Mutating a minibinder against a histidine kinase

The target is a histidine kinase from Bacilli, possibly a single domain of the protein.

Target sequence: MSEGKLSELISPEAIVNFETGAIKASTLDSIINLLPFEMGFCDADDIFRWYSNNPDRVHGRRKEAIGCHVLELHPRVAHHVEKLLNDFRSGARDDWEFWFPKRSGEEAGQIYQKFMAVRDENGKYLGCMDVTVNIDLFQGKEGKNTPETIDEFIAVNPK

The starting design is a helical minibinder of 84 residues: VTREEVIEALKEIGFDDEEHVEILLDHFEEEELDAIYNSLEKAKEYDDVDYAFLSLAIMIDYNDPDNDPAFDALEELFEEVMAR

In silico complex, binder last:
Amino acid sequence: MSEGKLSELISPEAIVNFETGAIKASTLDSIINLLPFEMGFCDADDIFRWYSNNPDRVHGRRKEAIGCHVLELHPRVAHHVEKLLNDFRSGARDDWEFWFPKRSGEEAGQIYQKFMAVRDENGKYLGCMDVTVNIDLFQGKEGKNTPETIDEFIAVNPK
Amino acid sequence: VTREEVIEALKEIGFDDEEHVEILLDHFEEEELDAIYNSLEKAKEYDDVDYAFLSLAIMIDYNDPDNDPAFDALEELFEEVMAR
């Protein structure tokens, strides 16, 4: 066995124990990929480490980007990204968000994007995550669309 | 908002070269003007021209990542502000 070294590798078949429950790592990955939230993460050294593998991403991602310095991935805006990440690292900012209409192509709609500093319980900077979502799926959902009777409940929740 | 209101908001943060402003805005449609304007107002409120640059750059990239003329105009406007 590995002497004097703890294993940090987790098989996709491994069960991860959280405070709120246990789940197989590959099952958790599948759950994340069902959400309408596209995510990415670069670590505290600005190395791109992971992205959610959603089937219909607004912003395309490539496996080859994993392990690259994030500034090398965004040469046109590298200065501005560097400033943002340094602000996160120093604590000058904790997030950055904006939203805009995407006019055309696949996944057209109202796009919301947010970058967030990820910190541990002691405030140590762990890296930056981004989330992108097409918020059209929420528009127009107002009032009530729930069953009022047991018959209505059965109709919208078939066996 | 109107195109003229966006042009004025650009001038207020230092993006005032008329040729580059026209090139930049020719690549945006009318439905994008409110988002541009809001980003410029936030940049002014924060006194942070990098916020404006990133917001506009991301909007260009999402709709046409190969739009070199729009990116070049935005870069020239930003560089001129930083040279002051």

The target's site spans a helix carrying His79, His80, Val81, Lys83, Leu84 and Asp87, and strands rich in aromatic residues, including Trp96, Phe98, Phe100 and Phe115. Its loops add His74, Arg76, Val77, Arg93 and Arg103. All structures and outcomes here come from computation, and none has been checked by experiment. Each trial mutates the baseline, meaning the best binder so far.

Trial 1. Binder Asp72, in helix 5, forms a salt bridge with target Arg76. What happens on mutating Asp72 to Glu?

Prediction: The mutation is tolerated, and the baseline stays. Glu72 keeps the charge but has no steady target contact. This bridge may be dispensable because binder Asp68 and Glu75 also pair with Arg76 in the starting design.

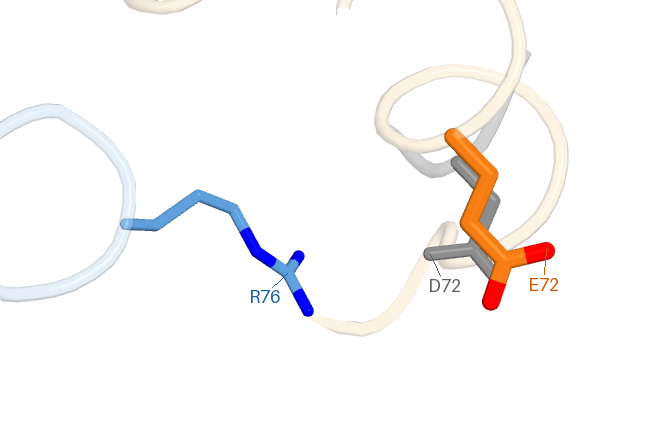
Asp72 to Glu near target Arg76, with the old side chain gray, the new one orange and the target residue blue. Here and below, any dashes link polar atoms that lie close in one sampled model; the text goes by what most predictions agree on, which may be fewer bonds.

Trial 2. Binder Ile58, in helix 4, rests against target Trp96 and Phe98. How does Ile58 to Glu fare?

Prediction: The modelled interface is about as good as before, and the mutation is not adopted. Glu58 touches only Phe98, while binder Tyr62 trades packing on target Val58, His59 and Phe100 for contacts with Arg76 and Val77. That rearrangement may offset the cost of a charge beside aromatic rings.

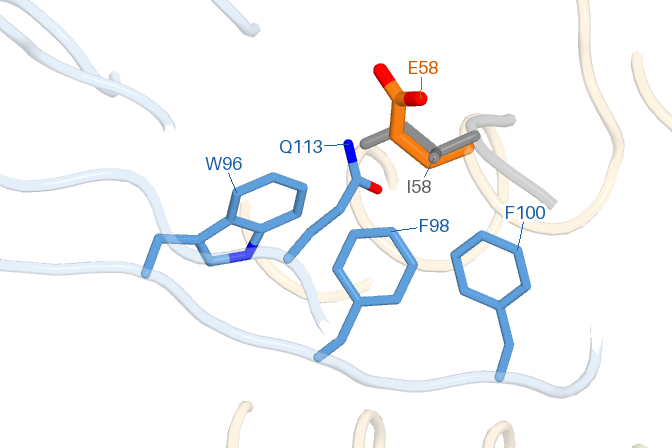
Ile58 to Glu, with target Trp96, Phe98 and Phe100.

Trial 3. Binder Asp50 hydrogen-bonds to target His80 and touches Lys83. Binder Leu54 meets target Val77, His80 and Trp96, and loop residue Tyr62 lies against target Val58, His59 and Phe100 while bonding to Gln113. What follows from Asp50 to Glu, Leu54 to Val and Tyr62 to Arg?

Prediction: The design is far less likely to bind, by the model. It cannot be placed reliably on the target, so its contacts are unknown. Lost hydrophobic packing is a plausible cause, but no single mutation can be blamed.

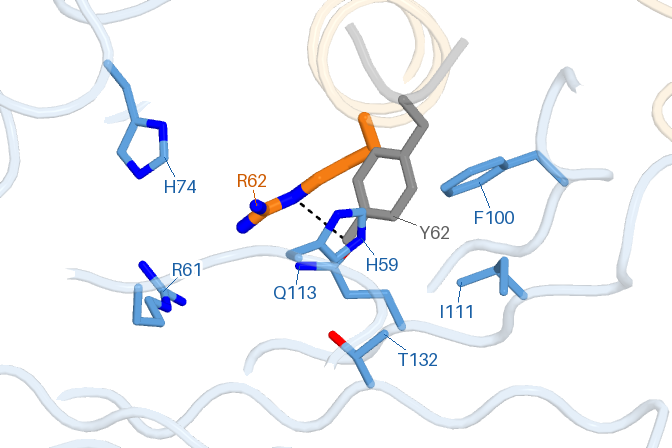
Tyr62 to Arg, with target His59, Phe100 and Gln113.

Trial 4. What does Leu54 to Val do alone, in helix 4 where the leucine contacts target Val77, His80 and Trp96?

Prediction: This is a poorer predicted binder. Val54 keeps His80 and Trp96 but loses Val77. Valine is shorter and branches next to the backbone, so it probably fills the space less well and is less suited to a helix.

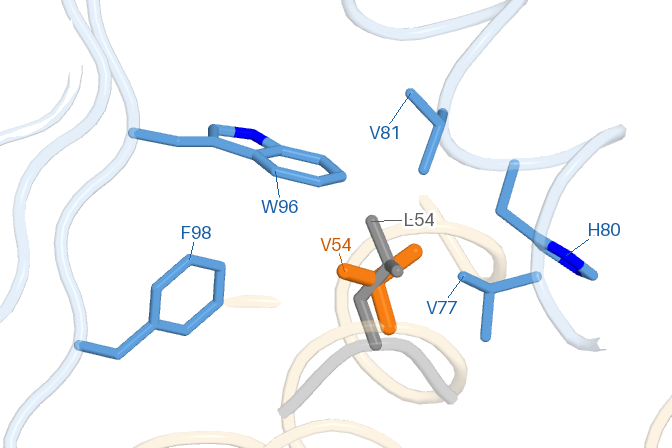
Leu54 to Val, with target Val77, His80 and Trp96.

Trial 5. Binder Tyr46, in helix 3, has no steady target contact. Does Tyr46 to Phe matter?

Prediction: The modelled interface improves, and Phe46 enters the baseline. Its ring lies against target Arg93, although binder Asp50 loses its hydrogen bond to target His80. Removing the hydroxyl may let the ring settle against the arginine without displacing water from a polar group.

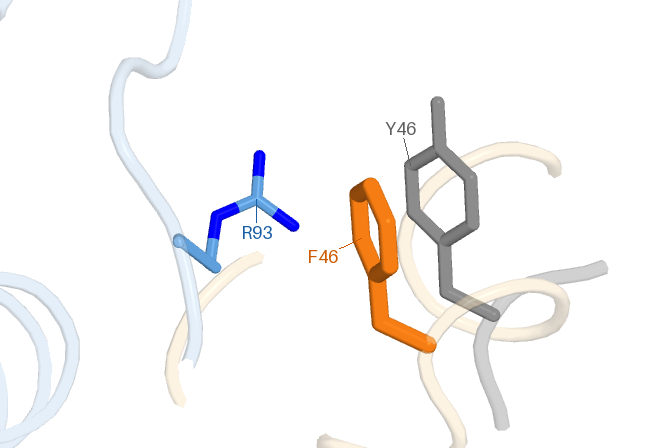
Tyr46 to Phe beside target Arg93.

Trial 6. Binder Phe53 and Leu54 both touch target Val77 and His80, with Leu54 also reaching Trp96. Binder Tyr62 contacts target Val58, His59, Phe100 and Gln113. What comes of Phe53 to Tyr, Leu54 to Val and Tyr62 to Gln?

Prediction: The combination is predicted to destabilize the complex greatly. The binder shifts, bringing Tyr53 and Val54 off target Val77 and onto Lys83, while Gln62 retains only Phe100. Binder Asp48 also loses its salt bridge with Lys83. Val54 is unfavorable alone in the starting design and probably contributes here.

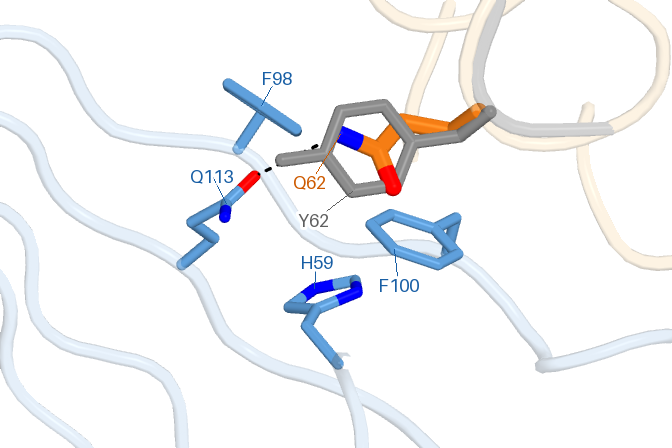
Tyr62 to Gln, with the old binder laid onto the new pose near target His59, Phe100 and Gln113.

Trial 7. Binder Glu29 touches target Arg103, binder Lys42 hydrogen-bonds to the backbone of target Glu97, and binder Phe78 lies against target His79 and His80. How do Glu29 to Leu, Lys42 to Arg and Phe78 to Met perform together?

Prediction: The modelled interface deteriorates sharply. Leu29 still meets Arg103, but Arg42 loses the backbone bond and only grazes target Phe98, and Met78 keeps just His80. Both the lost bond and the lost aromatic ring could matter, though their effects are not separated.

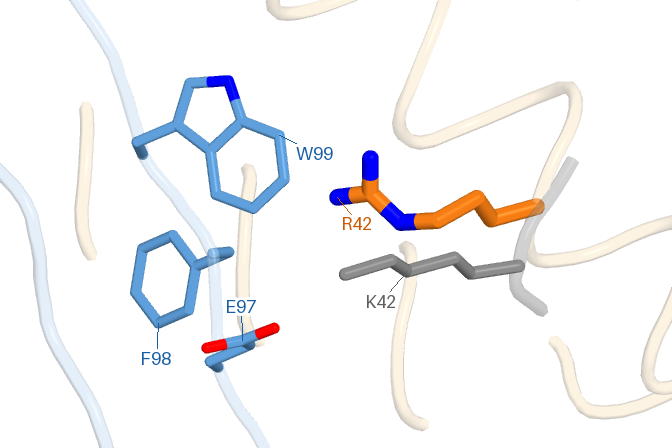
Lys42 to Arg, with target Glu97, Phe98 and Trp99.

Trial 8. Binder Lys11, in helix 1, has no steady target contact. Binder Asp50 now bonds to target His79 and touches His80 and Lys83, while binder Phe78 meets both histidines. What is the effect of Lys11 to Glu, Asp50 to His and Phe78 to Trp?

Prediction: The set is predicted to be advantageous, and all three mutations join the baseline. His50 hydrogen-bonds to His80 and touches Lys83, Trp78 rests on His80, and Glu11 makes no steady contact. Binder Leu54 also gains target Val81, and binder Tyr62 bonds to target His74. The new rings may fit better around His80, but the credit belongs to the group.

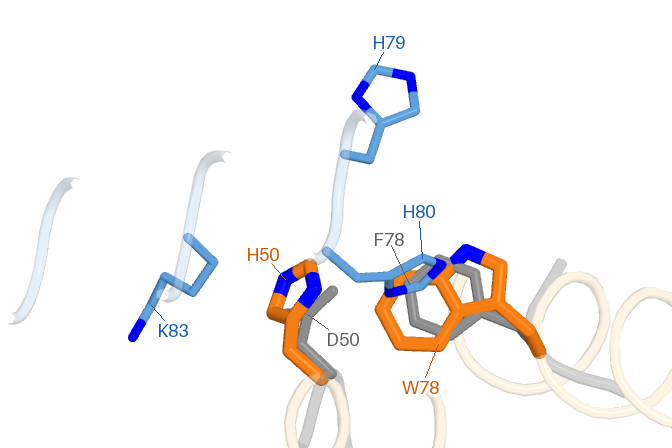
Asp50 to His and Phe78 to Trp, with target His79, His80 and Lys83.

Trial 9. Binder Lys42 now just brushes target Trp96. Binder Leu54 contacts target Val77, His80, Val81 and Trp96, and binder Ile58 meets target Phe98, Phe100 and Phe115. What about Lys42 to Glu, Leu54 to Ile and Ile58 to Leu?

Prediction: By the model, this design is less likely to bind. Glu42 forms a salt bridge with target Arg93, which loses its contact with binder Phe46. Ile54 exchanges the target's two valines for Leu84, and Leu58 keeps only Phe98. Shape may matter here even when size and hydrophobicity are conserved, although the charge reversal could also contribute.

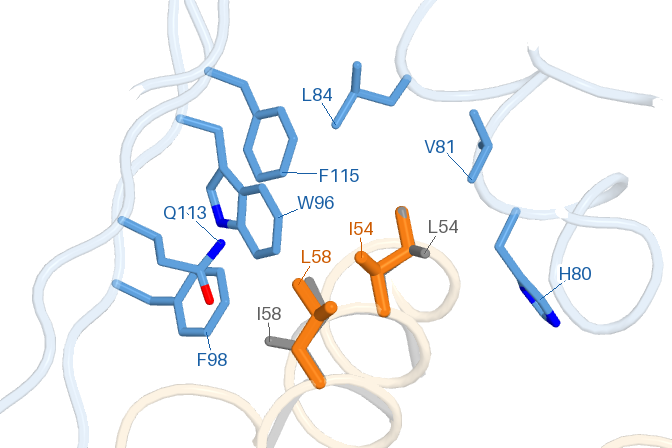
Leu54 to Ile and Ile58 to Leu, with target Val81, Leu84, Trp96, Phe98 and Phe115.

Trial 10. Binder Phe46, Tyr51 and Ser55 all touch target Trp96. Phe46 also meets target Arg93, Tyr51 contacts target Leu84 and bonds to Asp87, and Ser55 reaches target Phe98. How does the binder respond to Phe46 to Tyr, Tyr51 to Glu and Ser55 to Asn?

Prediction: These mutations are predicted to be damaging. Glu51 pairs with Arg93, and both Glu51 and Asn55 hydrogen-bond to Trp96, but Tyr46 has no steady contact and position 51 loses Leu84 and Asp87. The added polar bonds apparently fail to make up for the lost aromatic packing.

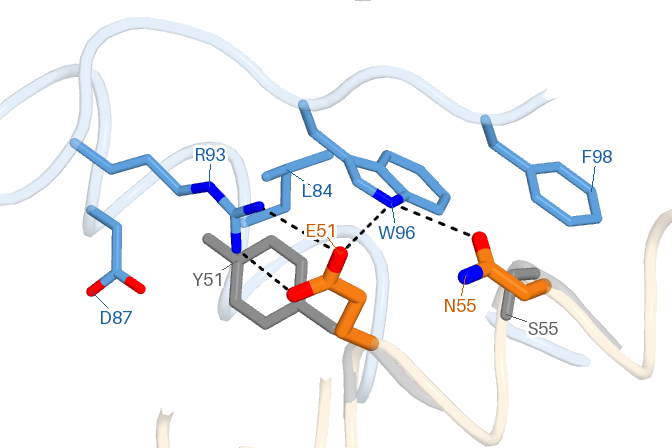
Tyr51 to Glu and Ser55 to Asn, with target Leu84, Asp87, Arg93 and Trp96.

Trial 11. Binder Glu32 touches target Pro101. Binder Tyr62 bonds to target His74, shares a backbone hydrogen bond with Arg76 and lies against Arg76 and Val77, while binder Asp68 forms a salt bridge with that arginine. What results from Glu32 to Pro, Tyr62 to Ile and Asp68 to Ile?

Prediction: The result is a much poorer predicted binder. Ile62 touches Arg76 without the hydrogen bonds, Ile68 scarcely reaches it, and Pro32 only skims Pro101. Removing polar partners from this target loop is probably costly, and proline may also disturb binder helix 3.

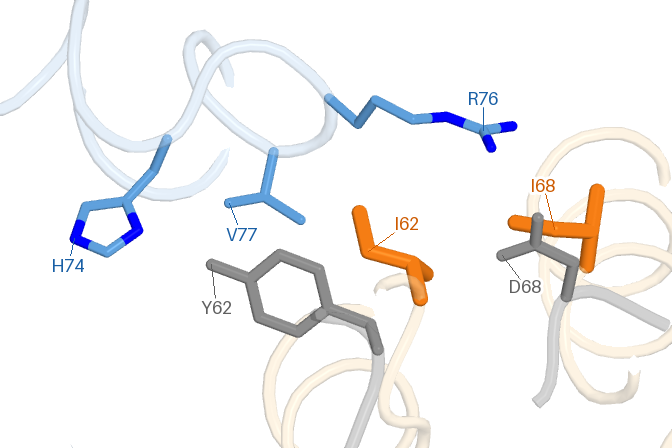
Tyr62 to Ile and Asp68 to Ile, with target His74, Arg76 and Val77.

Trial 12. Binder Leu54 sits among target Val77, His80, Val81 and Trp96. What does Leu54 to Met do?

Prediction: It is predicted to destabilize the complex severely. Met54 loses Val81 but keeps the other neighbors, and binder Tyr51 loses target Leu84. A flexible, unbranched chain may fit less snugly, though the contacts do not fully explain so large an effect.

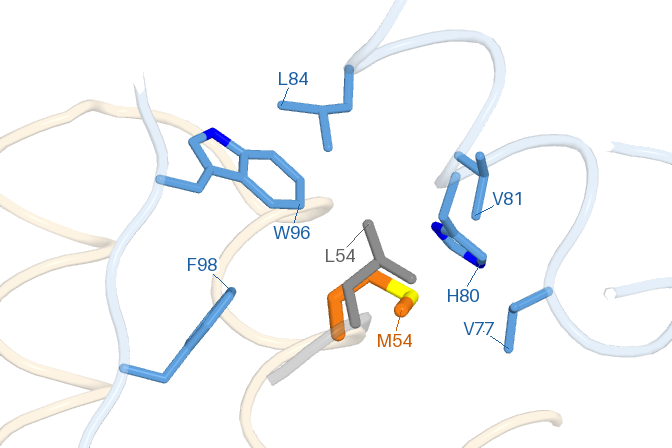
Leu54 to Met, with target Val77, His80, Val81 and Trp96.

Trial 13. With binder Leu54 in the same surroundings, how does Leu54 to Arg fare?

Prediction: Binding becomes far less likely, by the model, and no reliable arrangement of the complex emerges. A long, charged side chain is probably hard to bury in this largely nonpolar pocket.

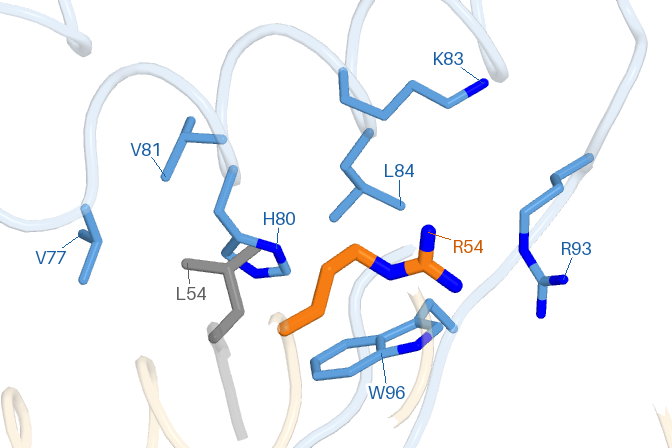
Leu54 to Arg, with target Val77, His80, Val81 and Trp96.

Trial 14. Binder Lys42, in helix 3, makes only glancing contact with target Trp96. What happens with Lys42 to Gln?

Prediction: The mutation is predicted to stabilize the complex and is carried into the baseline. Gln42 hydrogen-bonds to Trp96 and to the backbone of target Glu97, and binder Met59 gains target Phe98. A neutral amide can both donate and accept hydrogen bonds, which may suit this strand better than a charged group does.

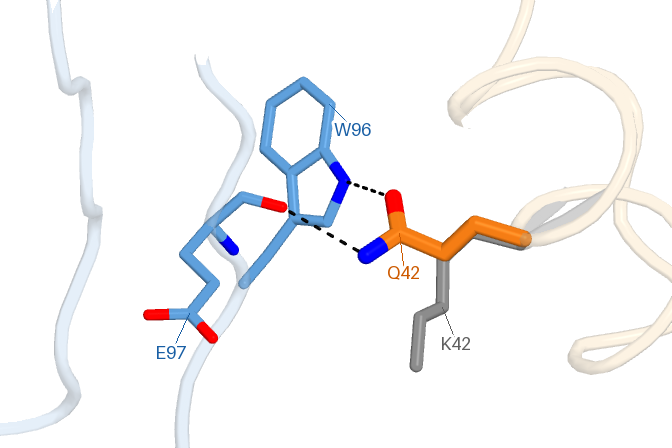
Lys42 to Gln beside target Trp96 and Glu97.

Trial 15. Binder Leu54 still contacts target Val77, His80, Val81 and Trp96. What is the effect of Leu54 to His?

Prediction: Histidine is predicted to be tolerated, and the baseline keeps leucine. His54 loses Val77 but holds His80, Val81 and Trp96. Like leucine, it branches at the gamma carbon and can be neutral, so it may fill the pocket in a way that valine, methionine and arginine do not.

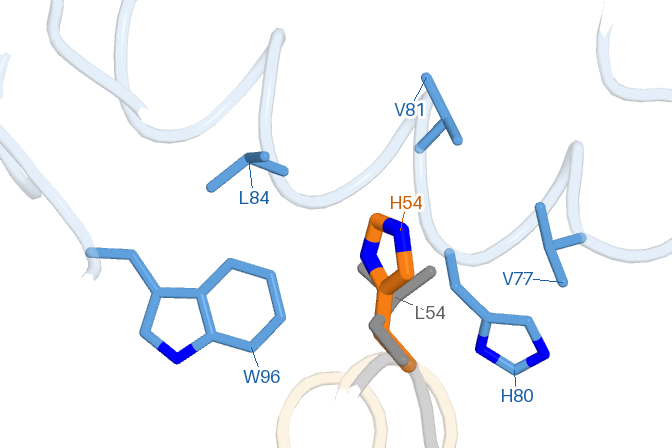
Leu54 to His, with target Val77, His80, Val81 and Trp96.

The best design overall comes from trial 14 and carries Lys11 to Glu, Lys42 to Gln, Tyr46 to Phe, Asp50 to His and Phe78 to Trp. It is a far better predicted binder than the start, with a confidently modelled interface.

Final sequence: VTREEVIEALEEIGFDDEEHVEILLDHFEEEELDAIYNSLEQAKEFDDVHYAFLSLAIMIDYNDPDNDPAFDALEELWEEVMAR

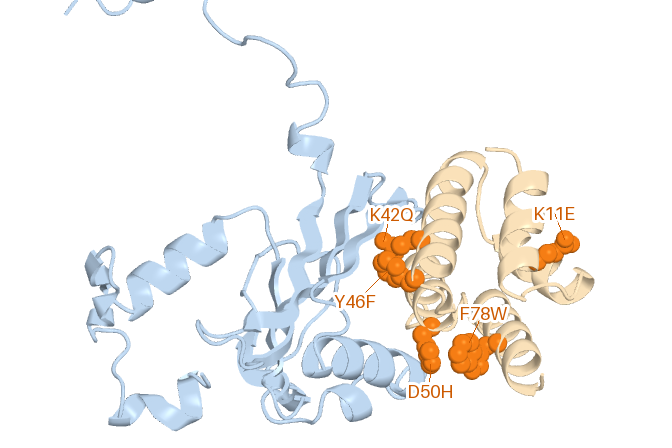
The final complex, with the target pale blue, the binder pale orange and the mutated side chains as orange spheres.

The predictions favor an interface centered on binder helix 4. Position 54 needs a closely fitting side chain against target His80, Val81 and Trp96, with leucine or histidine preferred over valine, methionine or arginine. Binder Ile58 covers the target's phenylalanines, although glutamate is tolerated there in the starting design. In helix 3, single mutations support Phe46 against target Arg93 and the Gln42 amide beside target Trp96 and Glu97.

Evidence from grouped mutations is less certain. It favors binder His50 and Trp78 around target His80, binder Tyr51 against target Leu84 and Asp87, and binder Tyr62 and an acidic Asp68 beside target Arg76, where the bridge from binder Asp72 appears optional. The predictions discourage stripping polar partners from that target loop, trading aromatic packing for extra polar bonds, and treating hydrophobic side chains of similar size as interchangeable.